The target is the N-terminal domain resolvase protein from Lysobacter.

Target sequence: MDPFIIPPTDPREPLRIAMYCQTLWADTDFIGYQKTVITDTLRRCADVPPVLSTYIDNGYCANTQIRPDFQRLLLDVAARKIDVIAVCDWGRLATTDADMGQLLRFFYQHDTLVIECKTTPARLVLLAA

Starting nanobody, numbered sequentially along the chain: QVQLVESGGGLVQSGDSLRLSCTASGRVFIIYIIGWYRQAPGKRRELVADITRRGSTRYADSVKGRFTISRDNTKDTVYLQMNSLKPEDTAVYYCNAKLFFTGENYWGKGTQVTVSS

This is the structural model for those sequences.
Amino acid sequence: MDPFIIPPTDPREPLRIAMYCQTLWADTDFIGYQKTVITDTLRRCADVPPVLSTYIDNGYCANTQIRPDFQRLLLDVAARKIDVIAVCDWGRLATTDADMGQLLRFFYQHDTLVIECKTTPARLVLLAA
Amino acid sequence: QVQLVESGGGLVQSGDSLRLSCTASGRVFIIYIIGWYRQAPGKRRELVADITRRGSTRYADSVKGRFTISRDNTKDTVYLQMNSLKPEDTAVYYCNAKLFFTGENYWGKGTQVTVSS
Repeated sequence: MDPFIIPPTDPREPLRIAMYCQTLWADTDFIGYQKTVITDTLRRCADVPPVLSTYIDNGYCANTQIRPDFQRLLLDVAARKIDVIAVCDWGRLATTDADMGQLLRFFYQHDTLVIECKTTPARLVLLAA
Repeated sequence: QVQLVESGGGLVQSGDSLRLSCTASGRVFIIYIIGWYRQAPGKRRELVADITRRGSTRYADSVKGRFTISRDNTKDTVYLQMNSLKPEDTAVYYCNAKLFFTGENYWGKGTQVTVSS
């Protein structure tokens, strides 16, 4: 199992990290929990803090296209504005391995990585071999 | 696991140009900085130039204006164009990649550049 170590941020080019939080049912406490898990993980970054953008879909199913902030995230990824997507766990992004695989191919095509922050250290989400 | 292969070194005369290539293979999508270091006999390995994923470049003062780093993401290759070479540029040039995945640096085997007066 390959741990993800968040590398020192290069001062020339701070990482642009998208924090994505999602709940199936409206639940501001669970959104808050996800934010805390992600921000605690990101505080362990080195000398230069990342540029953090926040995307929240409170009460939207992860297997549907009607997630407003997820759609905004996809547009920002396509525009190459995001280096890393940080989630508590990858289930926030997709409900099946097949859907997650499709998303990861799209993200990789746009030089965007995905990390899960629920574990310590955070894990890089990889395509199945 | 990333492998780096350098090419393009050789023997040239002062004032000549050379172009070094470094081709990355393996899990190349986790490279966030790639570039060139050099080491002359009896000296410490020093940064020459590097380039980030978004194309931001950095150069050692001794090579600014003479060397240019660039990348071709379609070939996973980074180039170092070395113009107006001086005998002081004589060294083994190493490709280096810094990775998200392990926090490790990967190094190539190096390519010799020799500049005669």

All structures and effects described here are computed predictions, evaluated at the interface, and none has been measured.

The first mutant, Arg53Tyr/Arg54Trp/Phe101Val, sends computed binding sharply down from that of the starting design. In the starting CDR2, Arg53 hydrogen-bonds to the backbone of target Asp111, and Arg54 forms salt bridges with target Glu13 and Asp83. In CDR3, Phe101 rests against target Asp2 and Leu124. The mutant cannot be placed reliably on the target. Removing positive charge from an acidic surface is a plausible cause, although the smaller residue at 101 may also contribute.

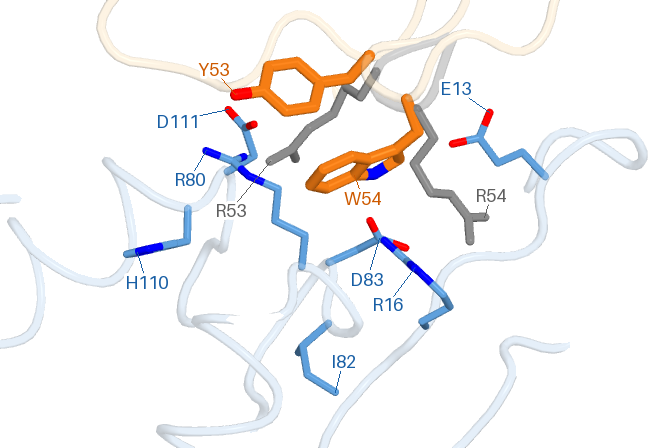
Arg53Tyr and Arg54Trp, laid onto the earlier pose near target Glu13, Arg16, Asp83 and Asp111, with old side chains gray, new ones orange and target residues blue. In every panel, a dashed line is a polar contact in that particular model; the text goes by what most predictions agree on, which may be fewer bonds.

With Val28Tyr/Phe100Ile, computed binding goes up. Val28 in CDR1 has no lasting contact, whereas Tyr28 lies against target Tyr108, Leu126 and Leu127. Ile100 in CDR3 keeps the phenylalanine's contacts with target Leu15 and Leu113 but gives up Phe4 and Pro7. CDR1 also rearranges: Phe29 withdraws from its hydrophobic contacts, Ile30 reaches target Asp111 and Leu113, and Tyr32 gains a hydrogen bond to the backbone of target Asp10. Better coverage of the nonpolar surface may explain the gain, though neither mutation is tested alone. Both are carried forward in what is now the best design so far.

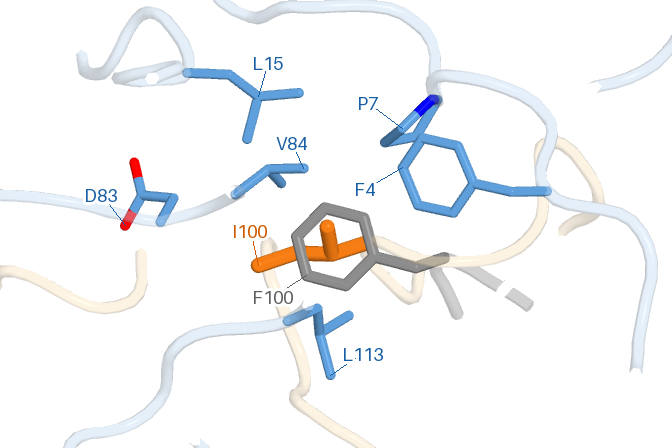
Phe100Ile beside target Phe4, Pro7, Leu15 and Leu113.

Ile100Gly lowers computed binding steeply. Glycine has no side chain to set against target Leu15 and Leu113, and no dependable pose emerges. This suggests that the interface needs nonpolar bulk here, although the added flexibility of glycine could also unsettle CDR3.

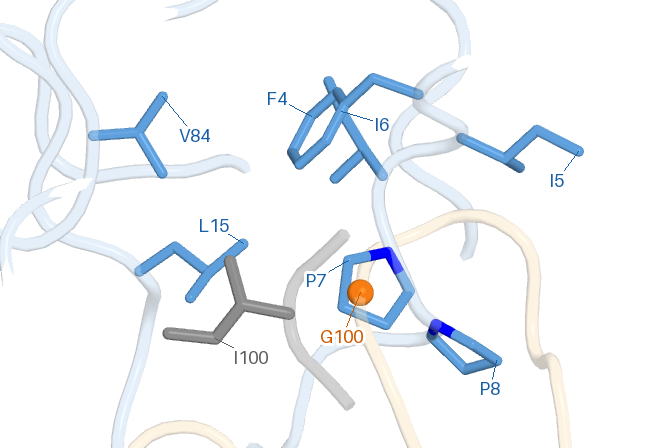
Ile100Gly, laid onto the earlier pose near target Phe4, Pro7, Leu15 and Val84.

Computed binding also falls a long way with Arg53Asp. In the best design so far, Arg53 forms a salt bridge with target Asp83 and a backbone hydrogen bond to target Glu13, despite lying near the positive target Arg16. With aspartate, the position of the nanobody becomes uncertain. The likely reason is that a carboxylate replaces attraction to Asp83 with repulsion.

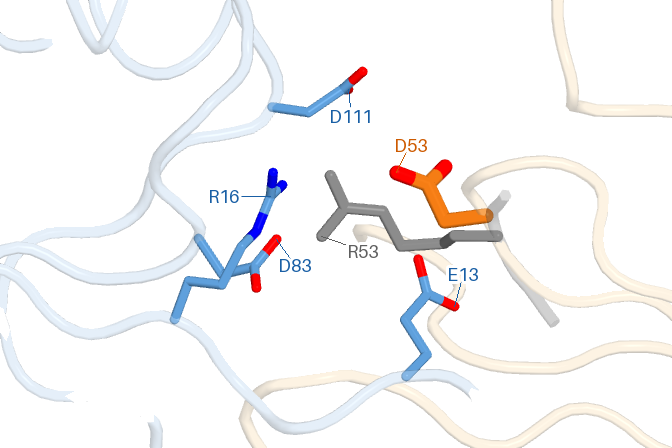
Arg53Asp among target Glu13, Arg16, Asp83 and Asp111.

Under Tyr32Lys, computed binding goes down. Tyr32 in CDR1 lies along target Thr9, Glu13 and Leu15 and hydrogen-bonds to the backbone of target Asp10 and Glu13. Lysine retains only a contact with Asp10. Although this target loop is acidic, a positive charge apparently cannot replace a broad ring whose hydroxyl can bond to the main chain.

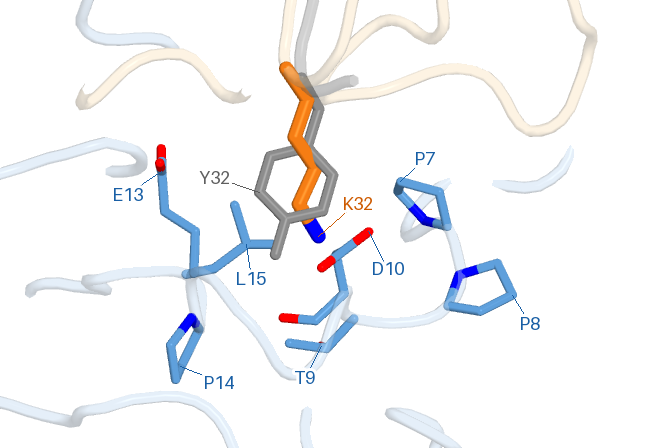
Tyr32Lys against the target segment from Pro7 to Leu15.

The mutant Arg27Ile/Phe101Arg/Gly103Asp brings a large drop in computed binding. Beforehand, Arg27 in CDR1 has no stable partner, Gly103 in CDR3 only grazes target Pro7 and Pro8, and Phe101 sits against target Phe4 and Leu124. The mutant has no trustworthy placement. Charge at the hydrophobic site of residue 101 is a reasonable suspect, but its effect cannot be separated from the others.

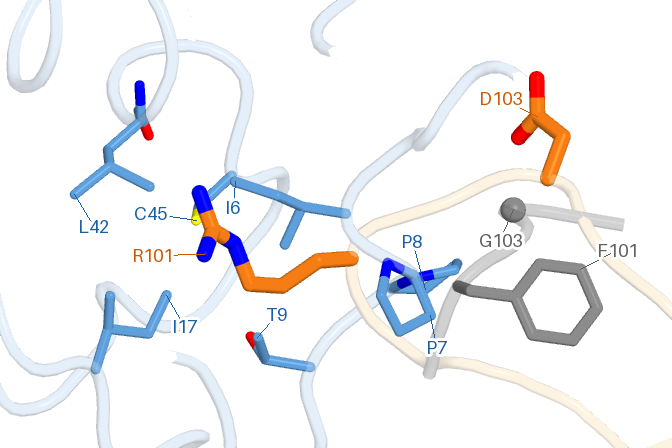
Phe101Arg and Gly103Asp, laid onto the earlier pose with target Ile6, Pro7, Pro8 and Thr9.

Phe29Met/Asp50Lys/Arg54Thr likewise takes computed binding far down. Phe29 by now only brushes target Tyr108, but in CDR2, Asp50 pairs with target Arg12 and Arg54 with target Glu13. Lysine reverses the charge facing Arg12, and threonine cannot form a salt bridge with Glu13. Disrupting these complementary pairs may be why no convincing complex is predicted.

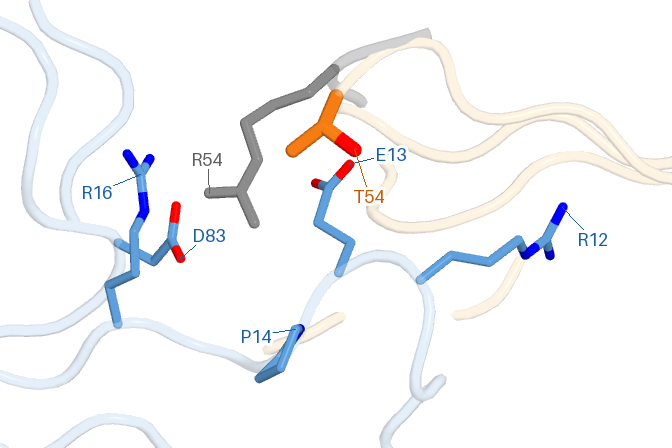
Arg54Thr, laid onto the earlier pose near target Arg12, Glu13, Arg16 and Asp83.

For Ser56His/Phe101Met/Thr102Asp, computed binding rises. His56 in CDR2 stays against target Arg12, as serine does, and adds a hydrogen bond to target Glu13. Met101 keeps target Leu124 and trades Phe4 for Leu113 in this model, as a flexible nonpolar chain readily can. Residue 102 remains peripheral, skimming target Pro7 as threonine and Ile5 as aspartate. The changes at 56 and 101 offer the clearest explanations, though neither is isolated, and all three mutations pass into the best design so far.

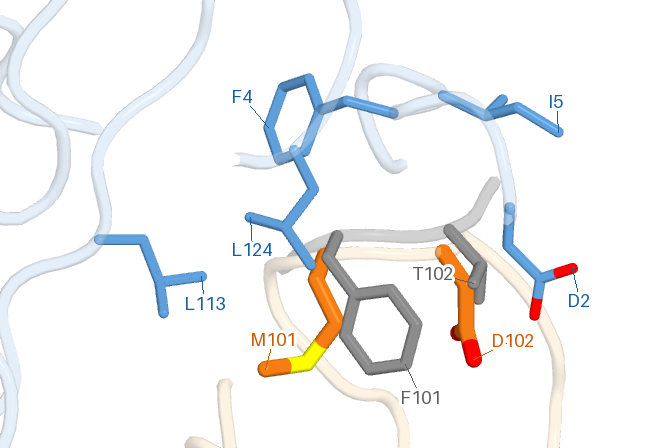
Phe101Met and Thr102Asp near target Phe4, Ile5, Leu113 and Leu124.

Computed binding drops heavily with Arg27Glu/Thr52Leu/Ile100Leu. Residue 27 stays at the margin of the target's C-terminal end. In CDR2, Leu52 touches target Asp10, Arg12 and Glu13 but lacks the threonine's hydrogen bond to Glu13. Leu100 leaves target Leu15 and Leu113 and only skirts Phe4, Ile6 and Pro8. The whole nanobody shifts, and Tyr28 loses target Leu127. New contacts, such as that of Ile31 with target Leu113, apparently fail to compensate, and which mutation drives the shift is unclear.

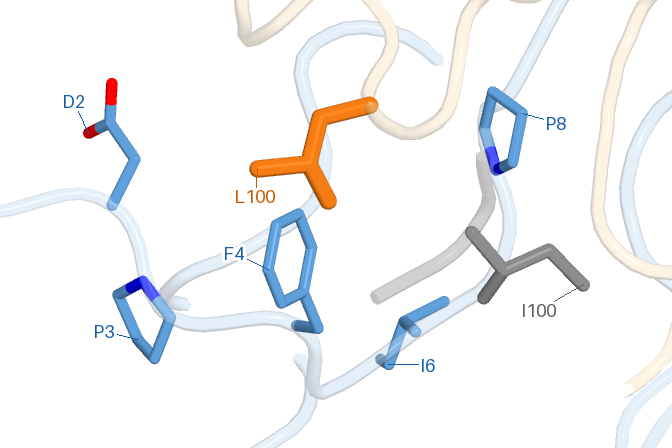
Ile100Leu near target Phe4, Ile6 and Pro8, with the old binder laid onto the new pose.

Arg53Lys raises computed binding. Lysine preserves the arginine's salt bridge with target Asp83 and its hydrogen bond to the backbone of target Asp111. It also lies against Asp111, and its own backbone bonds to target Glu13, although it is near the like charge of target Arg16. Given the result with aspartate, the site seems to favor a positive charge, and the slimmer lysine may fit it better. Lys53 joins the best design so far.

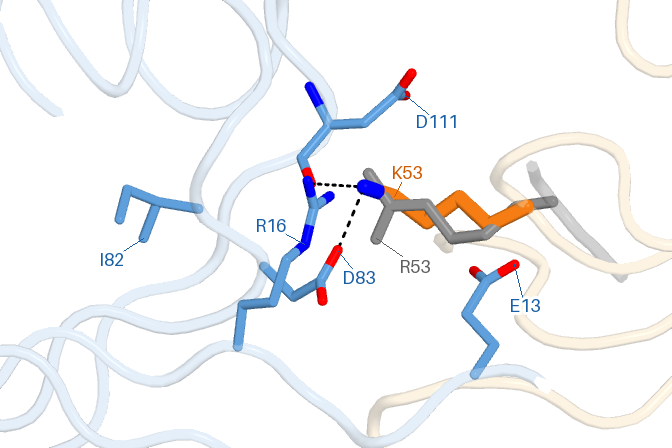
Arg53Lys among target Glu13, Arg16, Asp83 and Asp111.

With Tyr32Trp/Asp50Phe, computed binding declines. Tryptophan covers much the same surface as tyrosine and reaches target Asp83, but the hydrogen bonds to the backbone of target Asp10 and Glu13 disappear. Phe50 gives up the salt bridge with target Arg12 and finds no regular partner. Lys53 and Arg54 also lose bonds to target Glu13. Added aromatic surface thus seems a poor substitute for this polar network.

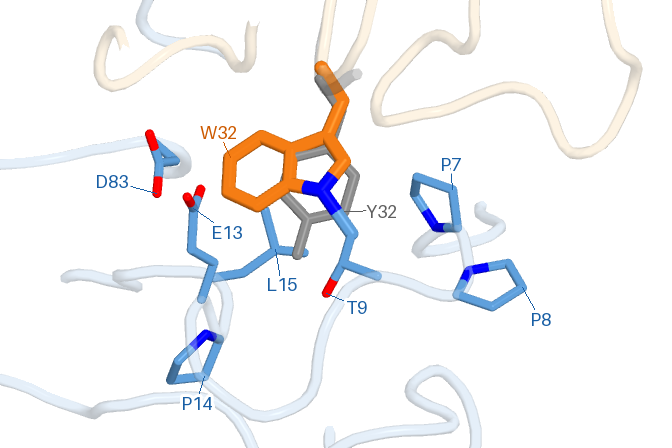
Tyr32Trp near target Pro7, Thr9, Glu13, Leu15 and Asp83.

Leu99Asp moves computed binding down. Leu99 in CDR3 makes only slight contact with target Pro7, and aspartate makes no consistent contact, so direct interactions explain little. The effect may be indirect, since Tyr32 exchanges its hydrogen bonds to the backbone of target Asp10 and Glu13 for one to target Pro8. Leucine perhaps helps hold the binder's loops in position.

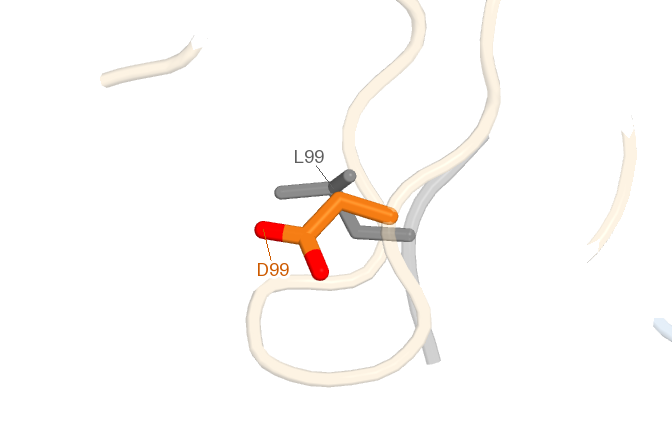
Leu99Asp, with no target residue close enough to be drawn.

Thr52Pro leaves computed binding essentially unchanged. Proline loses the threonine's hydrogen bond to target Glu13 but rests against that residue and target Arg12. Meanwhile, the backbones of Gly55 and His56 gain hydrogen bonds to Glu13, which may offset the loss. The best design so far retains Thr52.

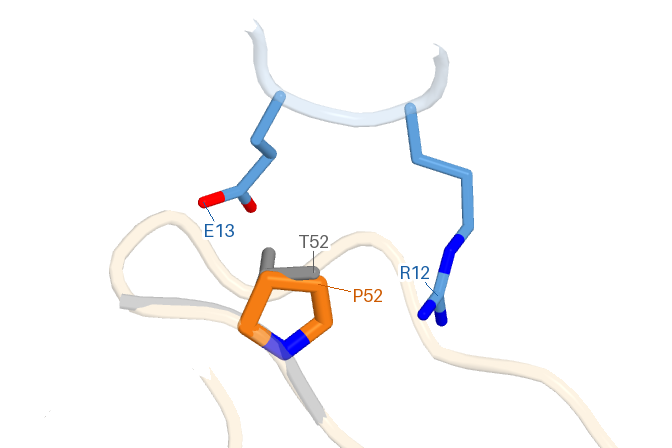
Thr52Pro beside target Arg12 and Glu13.

Computed binding goes down for Tyr32Val/Thr57Glu/Arg58Gln. Valine scarcely reaches target Glu13 and Leu15 and makes none of the tyrosine's hydrogen bonds. In CDR2, residue 57 remains on the fringe of target Arg12, while Gln58 replaces a like-charge encounter with Arg12 by a neutral contact. Ile100 also loses target Phe4, and Met101 loses a main-chain hydrogen bond with target Ile5. Any relief of repulsion is apparently outweighed, plausibly by the loss of Tyr32.

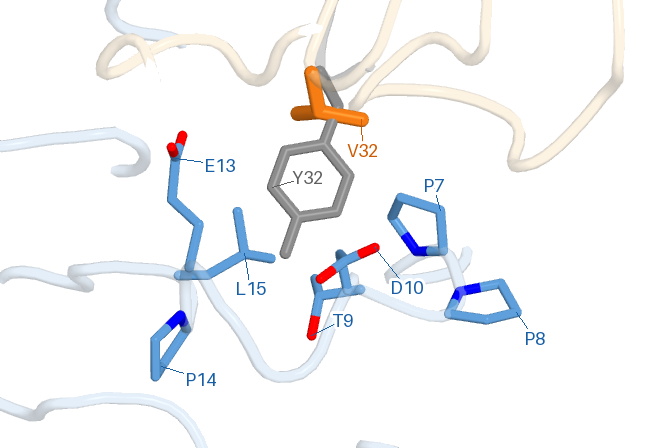
Tyr32Val against the target segment from Pro7 to Leu15.

Tyr32Ile/Arg58Lys/Ile100Phe produces a steep fall in computed binding. Ile32 only grazes target Pro8 and Leu15, and Lys58 keeps a positive charge beside target Arg12. Phe100 retains target Leu15 and Leu113 and exchanges Phe4 for Pro7 and Val84. The backbone bonds from His56 to target Arg12 and from Met101 to target Ile5 are lost. The result is again consistent with a need for tyrosine at 32, though the other mutations may share the cost.

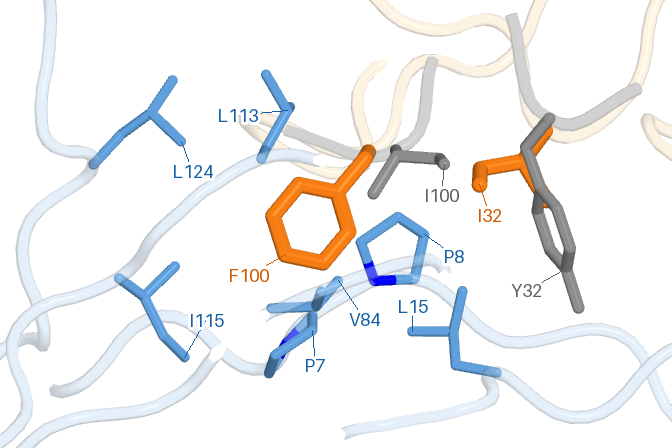
Ile100Phe and Tyr32Ile near target Pro7, Pro8, Leu15, Val84 and Leu113.

With His56Ser/Ile100Phe/Asp102Ser, computed binding goes down by a wide margin. Ser56 still touches target Arg12 but lacks the histidine's hydrogen bonds to Arg12 and Glu13, and residue 102 stays peripheral. Phe100 keeps target Leu15 and Leu113 but not Phe4, and the main-chain bond between Met101 and target Ile5 again disappears. The larger ring may displace CDR3, although that bond is also lost in an earlier mutant that keeps Ile100.

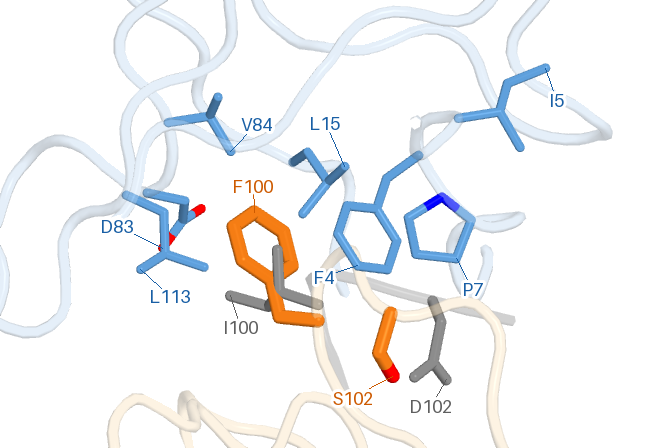
Ile100Phe and Asp102Ser near target Phe4, Ile5, Leu15 and Leu113.

The best design overall carries Val28Tyr/Arg53Lys/Ser56His/Phe100Ile/Phe101Met/Thr102Asp. Its computed binding is far above that of the starting nanobody, and its interface is predicted with moderate confidence.

Final sequence: QVQLVESGGGLVQSGDSLRLSCTASGRYFIIYIIGWYRQAPGKRRELVADITKRGHTRYADSVKGRFTISRDNTKDTVYLQMNSLKPEDTAVYYCNAKLIMDGENYWGKGTQVTVSS

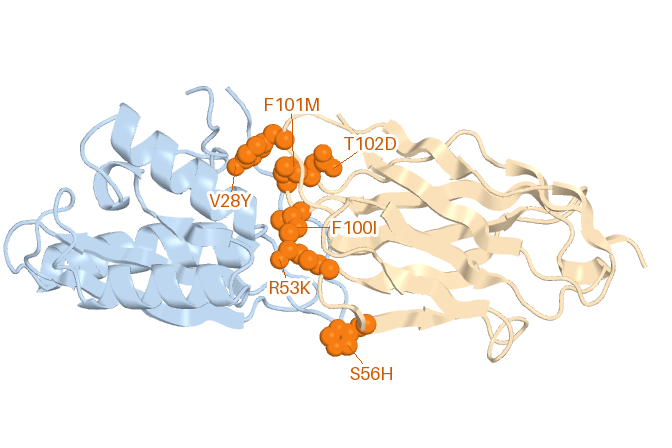
The final complex, with the target pale blue, the binder pale orange and side chains that differ from the start as orange spheres.

Against this target, the predictions favor a binder that combines nonpolar coverage with well-placed polar groups. Binder Tyr28 and Ile30 cover the surface around target Tyr108 and Leu113, with the tyrosine extending to target Leu124, Leu126 and Leu127. Hydrophobic residues at binder positions 100 and 101, isoleucine and methionine in the best design, meet target Phe4, Leu15 and Leu113. Binder position 32 is best served by tyrosine, which both lies along the target's N-terminal loop and bonds to its backbone.

In CDR2, the predictions favor an acid at 50 facing target Arg12, lysine at 53 facing target Asp83, and arginine at 54 and a hydrogen-bonding histidine at 56 facing target Glu13. Position 52 accepts threonine or proline. Single mutations argue against glycine at 100, aspartate at 53 or 99, and lysine at 32. Combined mutations suggest, less firmly, avoiding other replacements of Tyr32, a charge at 101, leucine or phenylalanine at 100, and loss of the salt bridges at 50 and 54.